Minibinder mutants against a PqqD family peptide chaperone

The target is the HPr-rel-A system PqqD family peptide chaperone from a Gammaproteobacteria bacterium.

Target sequence: MQKMWHCPSYDRFHLREWEDEFFLFDAASGDTHLLNALSMAILSLLKQRRLSVDGLIEKLPEAFGAVESPIKRDQLTGYLQQFEEMGLIVSSRSCD

Starting minibinder sequence: SKRLVDAIVTATVKRVDGGVEVTYVIRLEDGTVHIFTVIYPYDPAEEDRPIRRLLLLFSPGGEPYARVTVESRLKDPRSTQRVTVEIDD

All structures and binding outcomes here are computed predictions, not experimental measurements.

The first mutant carries G19I. Its predicted binding outcome, with the starting design as the reference, is a large gain. Binder G19, on strand 2, makes no steady target contact, whereas I19 rests against G78 and Y79 in a target helix. Since G78 has no side chain, it probably leaves room for isoleucine to bury nonpolar surface. Binder I39 also gains target F83 and binder P41 gains target Y79, while binder V16 loses target Q82. This mutant becomes the reference.

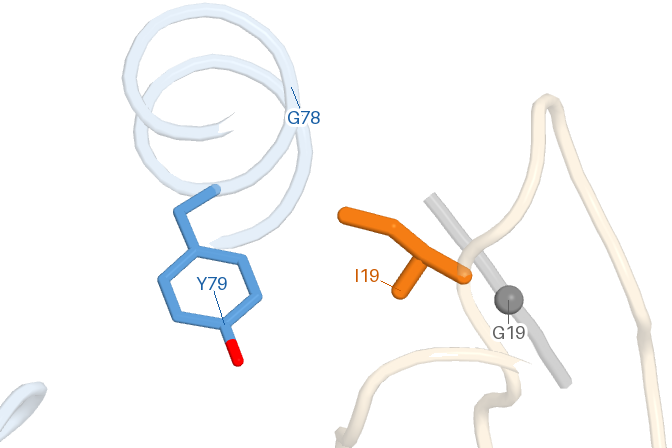
G19I beside target G78 and Y79, with the old residue in gray, the new one in orange and target residues in blue. In every panel, a dashed line is a polar contact in that particular model; some don't hold up in repeat predictions, and the text doesn't count them.

Taken alone, the binder mutant E21T is predicted to bind more tightly than the reference. The glutamate on strand 2 only grazes target Q82 and M86, but threonine hydrogen-bonds to Q82. A short, neutral polar group seems to suit this helix face better than a long, charged one. Binder P41 loses its contact with target Y79. E21T is carried forward.

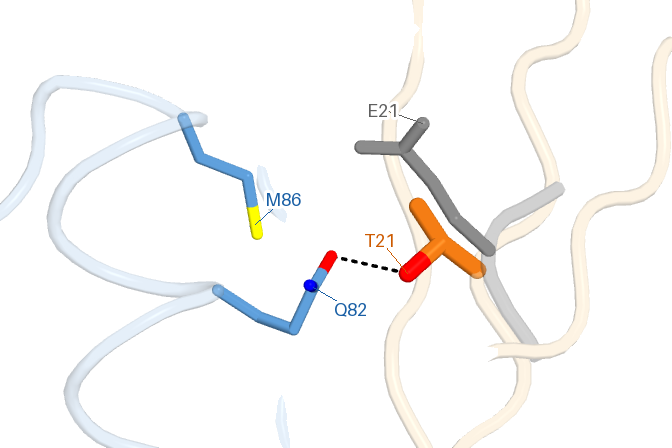
E21T with target Q82 and M86.

There is reason to expect that F58W makes binding much weaker. Binder F58, on strand 4, nestles among target R16, F23, F25 and T32, and tryptophan meets the same residues. The contacts do not explain the loss, though the larger ring may be hard to accommodate in this version of the binder. F58 stays.

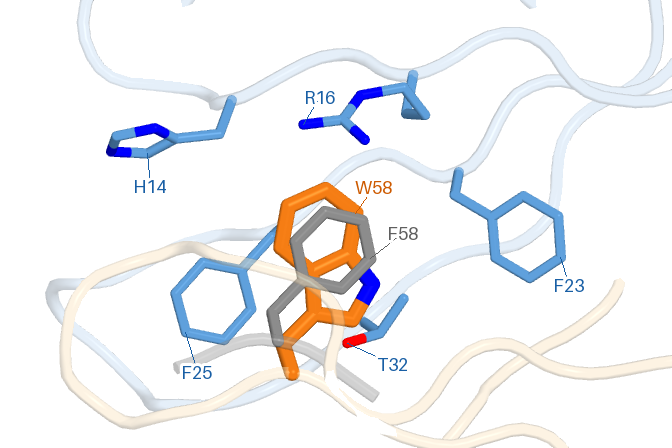
F58W among target H14, R16, F23, F25 and T32.

Applied to the reference, K14Y is predicted to disfavor binding. Binder K14, on strand 1, forms a salt bridge with target E85, while tyrosine finds no steady partner. Giving up a charge pair without gaining any packing is the likely cost, and K14 is retained.

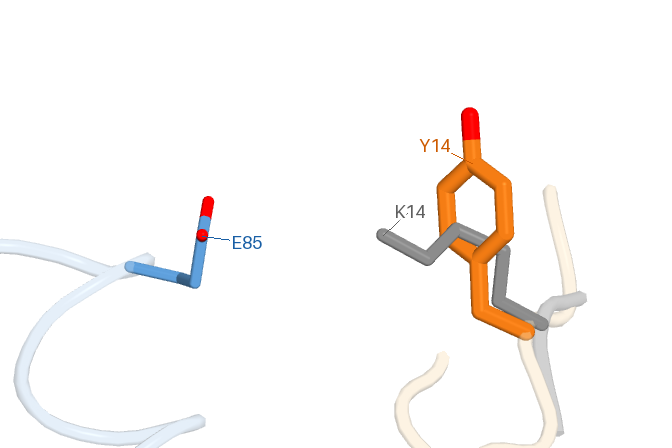
K14Y near target E85.

The computed outcome for I35T, compared with the reference, is a wash. This strand 3 position hydrogen-bonds to target T32, backbone to backbone, before and after the replacement. Threonine is β-branched like isoleucine and presumably supports the strand equally well. The reference is unchanged.

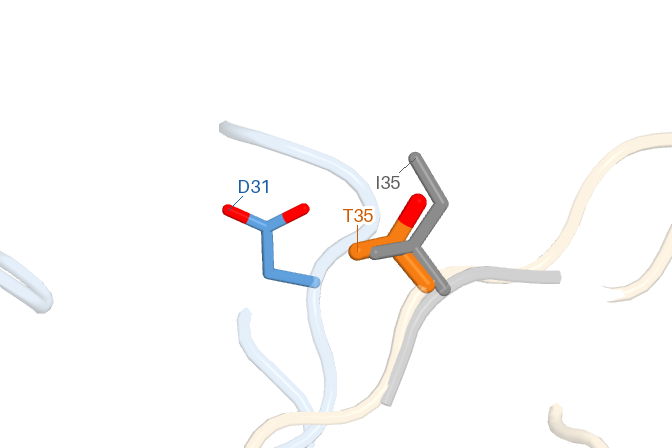
I35T next to target D31.

On its own, the D17R mutant is expected to bind about as tightly as the reference. Binder D17 sits in a loop with no lasting target contact. Arginine forms a salt bridge with target D74, lies against T77 and G78, and hydrogen-bonds to Q81, while binder I19 picks up target Q75. The cost of ordering and desolvating a flexible side chain may offset these additions. This mutant is not adopted.

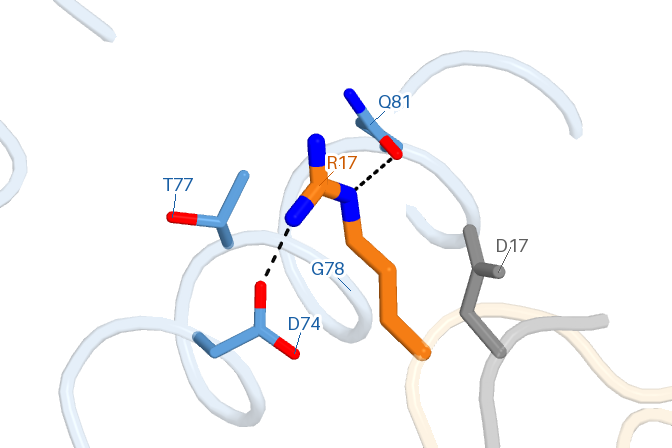
D17R with target D74, T77, G78 and Q81.

G61S is expected to make binding neither stronger nor weaker. Glycine and serine alike only brush target H14 from this binder loop, so the added hydroxyl appears to have little to engage. G61 remains.

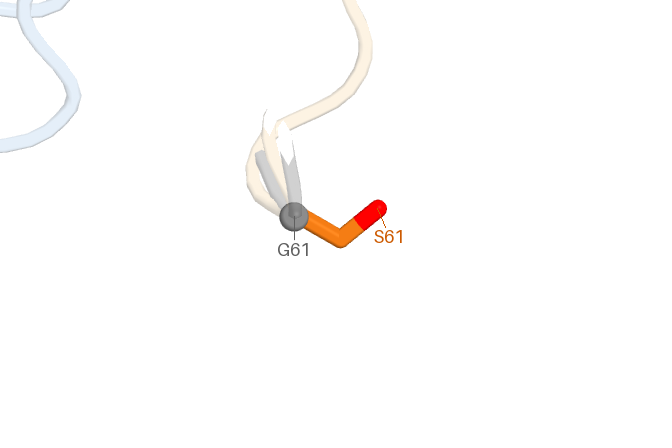
G61S, with no target residue close enough to be drawn.

Introduced into the reference, R67H is binding-neutral in the prediction. Binder R67, on strand 5, has only a glancing contact with target W18, and histidine makes no steady contact. There is probably little to lose at this edge of the interface. The replacement is set aside.

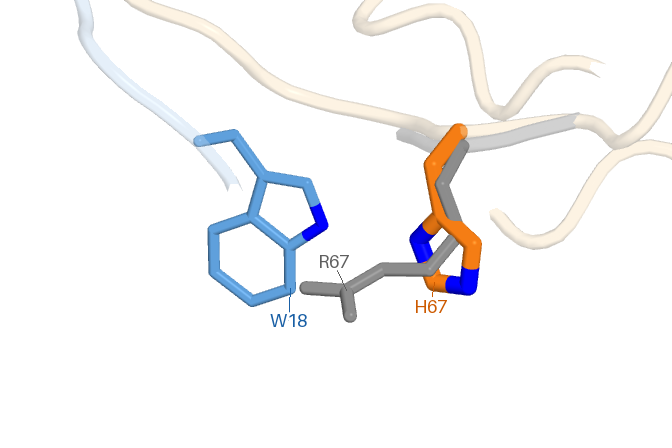
R67H near target W18.

For F58I, the predicted binding outcome against the reference is a large loss. Where phenylalanine reaches target R16, F23, F25 and T32, isoleucine keeps only F25. In this binder the smaller, branched side chain seems to leave the patch underfilled, and a new hydrogen bond from the backbone of binder G62 to target R16 does not compensate. F58 is kept.

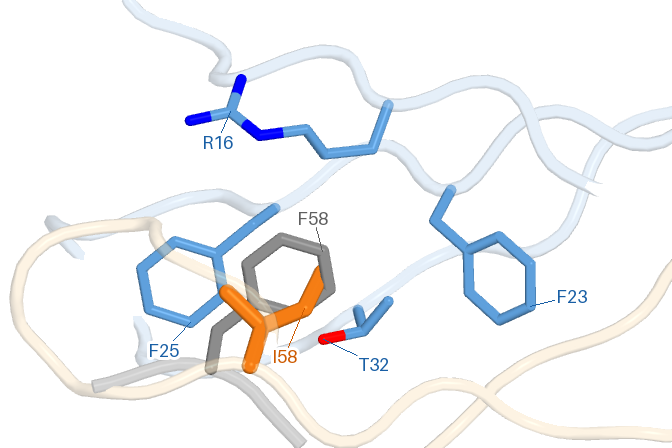
F58I among target R16, F23, F25 and T32.

Taken alone, the T37S mutant is modelled as binding about as tightly as the reference. Both strand 3 residues pair their backbone with those of target T32 and L34 and touch M86. Serine adds a hydrogen bond to target H33, and binder L55 gains target F23, without net benefit. The preserved backbone pairing is probably what matters most here. T37 stays.

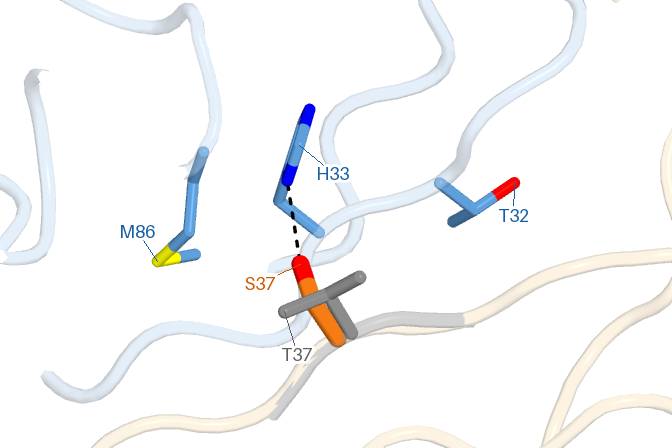
T37S with target T32, H33 and M86.

There is reason to expect that I35L leaves binding strength much as it is. Leucine keeps the backbone bond to target T32 and adds contact with D31. Together with I35T, this suggests that binder position 35 contributes mainly through its main chain. The reference keeps I35.

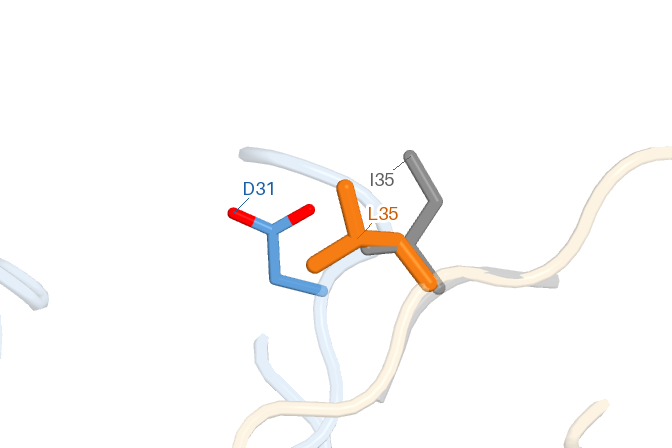
I35L next to target D31.

Applied to the reference, L54R is computed to be binding-neutral. Binder L54, on strand 4, leans on target W18. Arginine preserves that contact and also lies against target E19, forming a salt bridge. Binder L55 gains target F23 and binder R67 gains target W18, but binder E63 loses its salt bridge with target R16. These changes may cancel, and L54 remains.

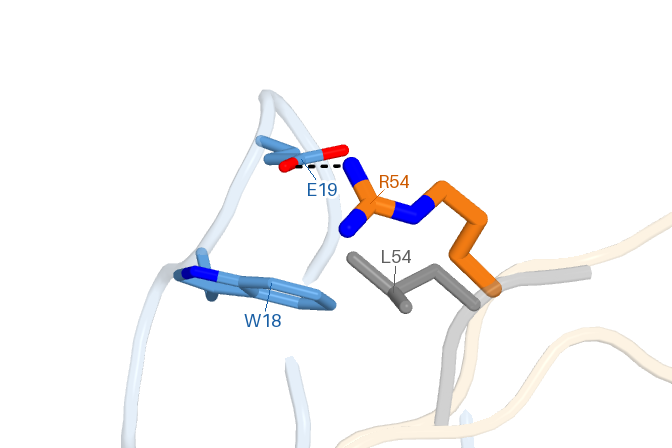
L54R with target W18 and E19.

The next mutant combines D17R and F36V, and its predicted outcome relative to the reference is a gain. Binder R17 again forms a salt bridge with target D74, touches G78 and hydrogen-bonds to Q81. On strand 3, V36 keeps the phenylalanine's contact with target T32 but gives up F23, and binder I39 gains a backbone hydrogen bond with target L34. D17R alone is neutral on the same reference, so the gain points to F36V, by itself or in cooperation with R17. A smaller side chain may let the binder and target strands pair more fully. Both replacements enter the reference.

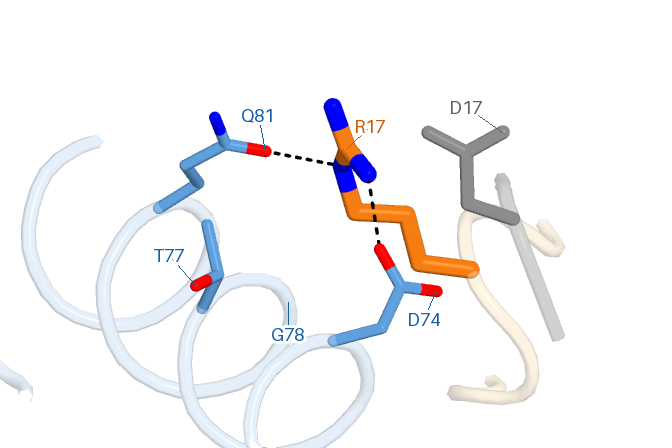
D17R in the double mutant, with target D74, T77, G78 and Q81.

Made again on this reference, the F58I mutant is predicted to bind about as tightly as its parent. Isoleucine once more keeps target F25 and loses R16, F23 and T32. Binder I35 gains target D31, and binder T37 trades contact with target M86 for a hydrogen bond to H33. The contrast with the earlier large loss suggests that position 58 depends on its surroundings, perhaps because fuller strand pairing makes the ring less necessary. F58 is retained.

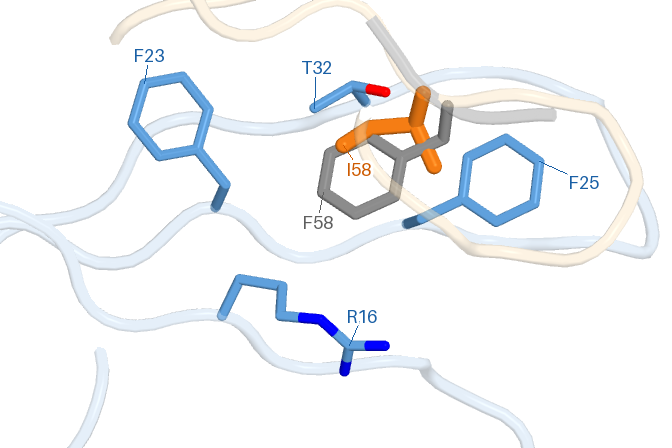
F58I with target R16, F23, F25 and T32.

Together, S59L and G62V are expected to make binding much weaker. In the reference, these binder loop residues only skim the target, S59 at F25 and G62 at H14 and F25. The mutant cannot be placed reliably on the target, so its contacts are unknown. The loop may need glycine's flexibility or lack room for added bulk, but neither replacement can be blamed separately. Both are dropped.

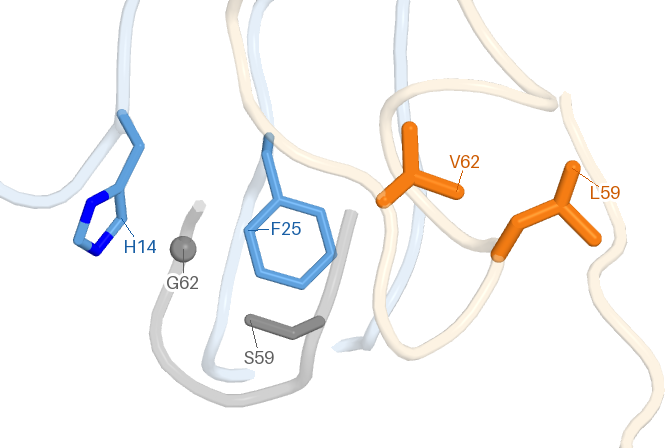
S59L and G62V laid onto the earlier design's pose, with target H14 and F25.

Placed in the reference, I19Y disfavors binding in the prediction. Like isoleucine, tyrosine contacts target Q75, G78 and Y79, and it adds a hydrogen bond to the Q75 backbone. However, binder R17 loses target D74 and G78, and binder I39 loses its backbone bond with target L34. The bulky ring apparently fits at the expense of other contacts. I19 stays.

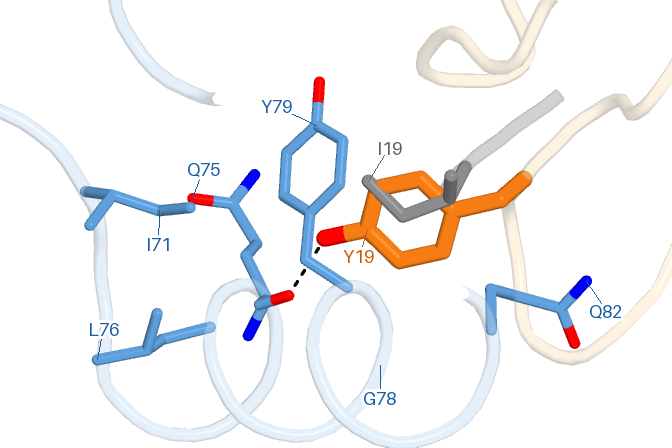
I19Y among target I71, Q75, L76, G78, Y79 and Q82.

With the reference as the point of comparison, the modelled outcome for R17H is a wash. Histidine lies against target D74 and G78, exchanges the D74 salt bridge for a hydrogen bond, and loses the bond to Q81. As with D17R alone, the salt bridge seems to contribute little overall. R17 remains.

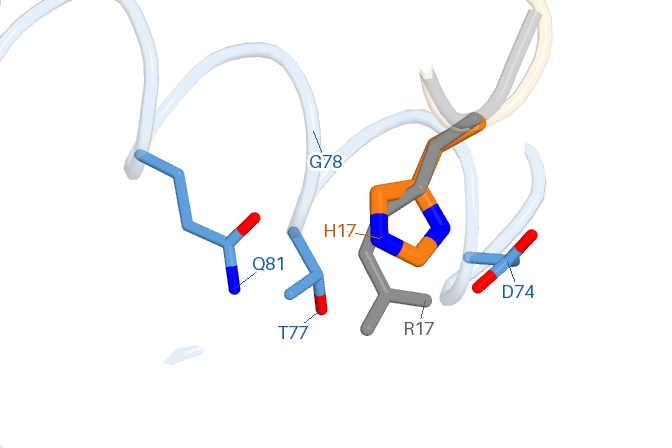
R17H with target D74, T77, G78 and Q81.

The mutant carrying L54H and S59D is expected to bind about as tightly as the reference. Histidine rests on target W18 as leucine does, and aspartate, like serine, scarcely reaches target F25. Binder K14 adds a contact with target Q82. The largely unchanged contacts fit the outcome, although opposing effects cannot be excluded. Neither replacement is kept.

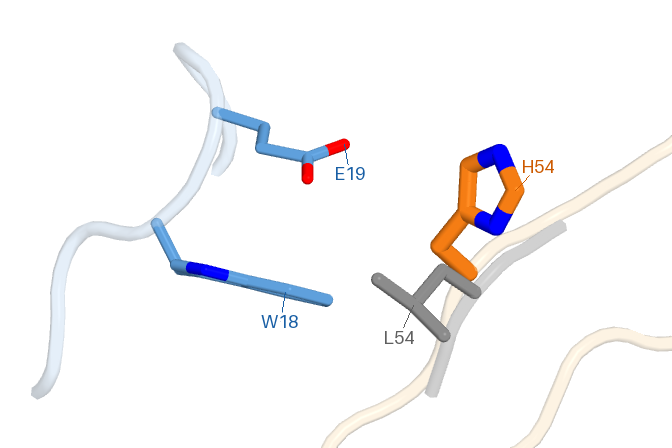
L54H with target W18 and E19.

There is reason to expect that I19V with F58W makes binding neither stronger nor weaker. Valine preserves the contacts with target Q75, G78 and Y79. Tryptophan keeps target R16, F23, F25 and T32 and extends to H14. The earlier large penalty for F58W is absent, possibly because binder V36 leaves more room near target F23, but R17 and V19 also differ from that mutant, so the cause is not isolated. The reference stands.

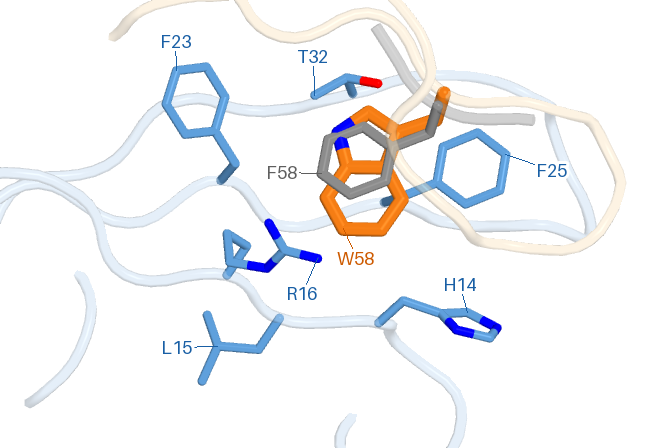
F58W among target H14, L15, R16, F23, F25 and T32.

The best design overall carries G19I, E21T, D17R and F36V. It is predicted to bind far better than the start, and its interface is modelled with confidence.

Final sequence: SKRLVDAIVTATVKRVRGIVTVTYVIRLEDGTVHIVTVIYPYDPAEEDRPIRRLLLLFSPGGEPYARVTVESRLKDPRSTQRVTVEIDD

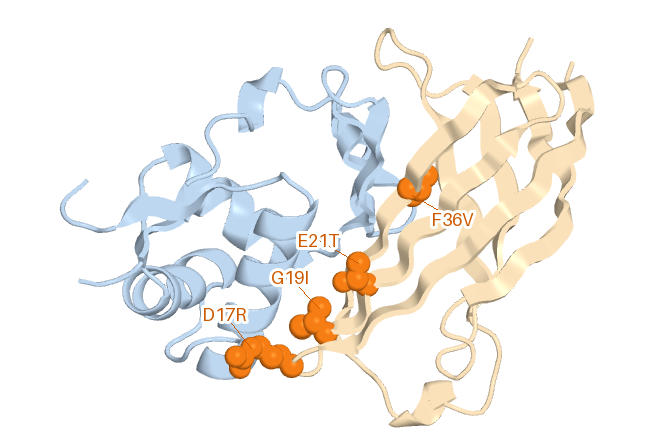
The whole final complex, with the target in pale blue, the binder in pale orange and side chains that differ from the start as orange spheres.

Against this target, the predictions favor a binder strand that pairs with the backbone of target T32 and L34 through positions 35, 37 and 39. Modest side-chain changes at 35 and 37 are tolerated, and valine is preferred to phenylalanine at 36, at least alongside R17. On the target's helical face, they favor a compact, branched hydrophobic residue at binder position 19 against G78 and Y79, a short polar residue at 21 for Q82, and lysine at 14 for E85. Binder I39 adds packing against target Y79, Q82, F83 and M86.

Phenylalanine at binder position 58 is the most dependable choice for the target patch of R16, F23, F25 and T32, with isoleucine and tryptophan tolerated only in designs that also carry R17 and V36. Nearby, binder leucines 54 to 56 cover target W18 and F23, and binder R53 and E63 pair with target E21 and R16. The predictions argue against tyrosine at binder position 14 or 19 and against placing bulkier hydrophobic residues at 59 and 62 together, and they give little reward for an extra salt bridge at the rim alone.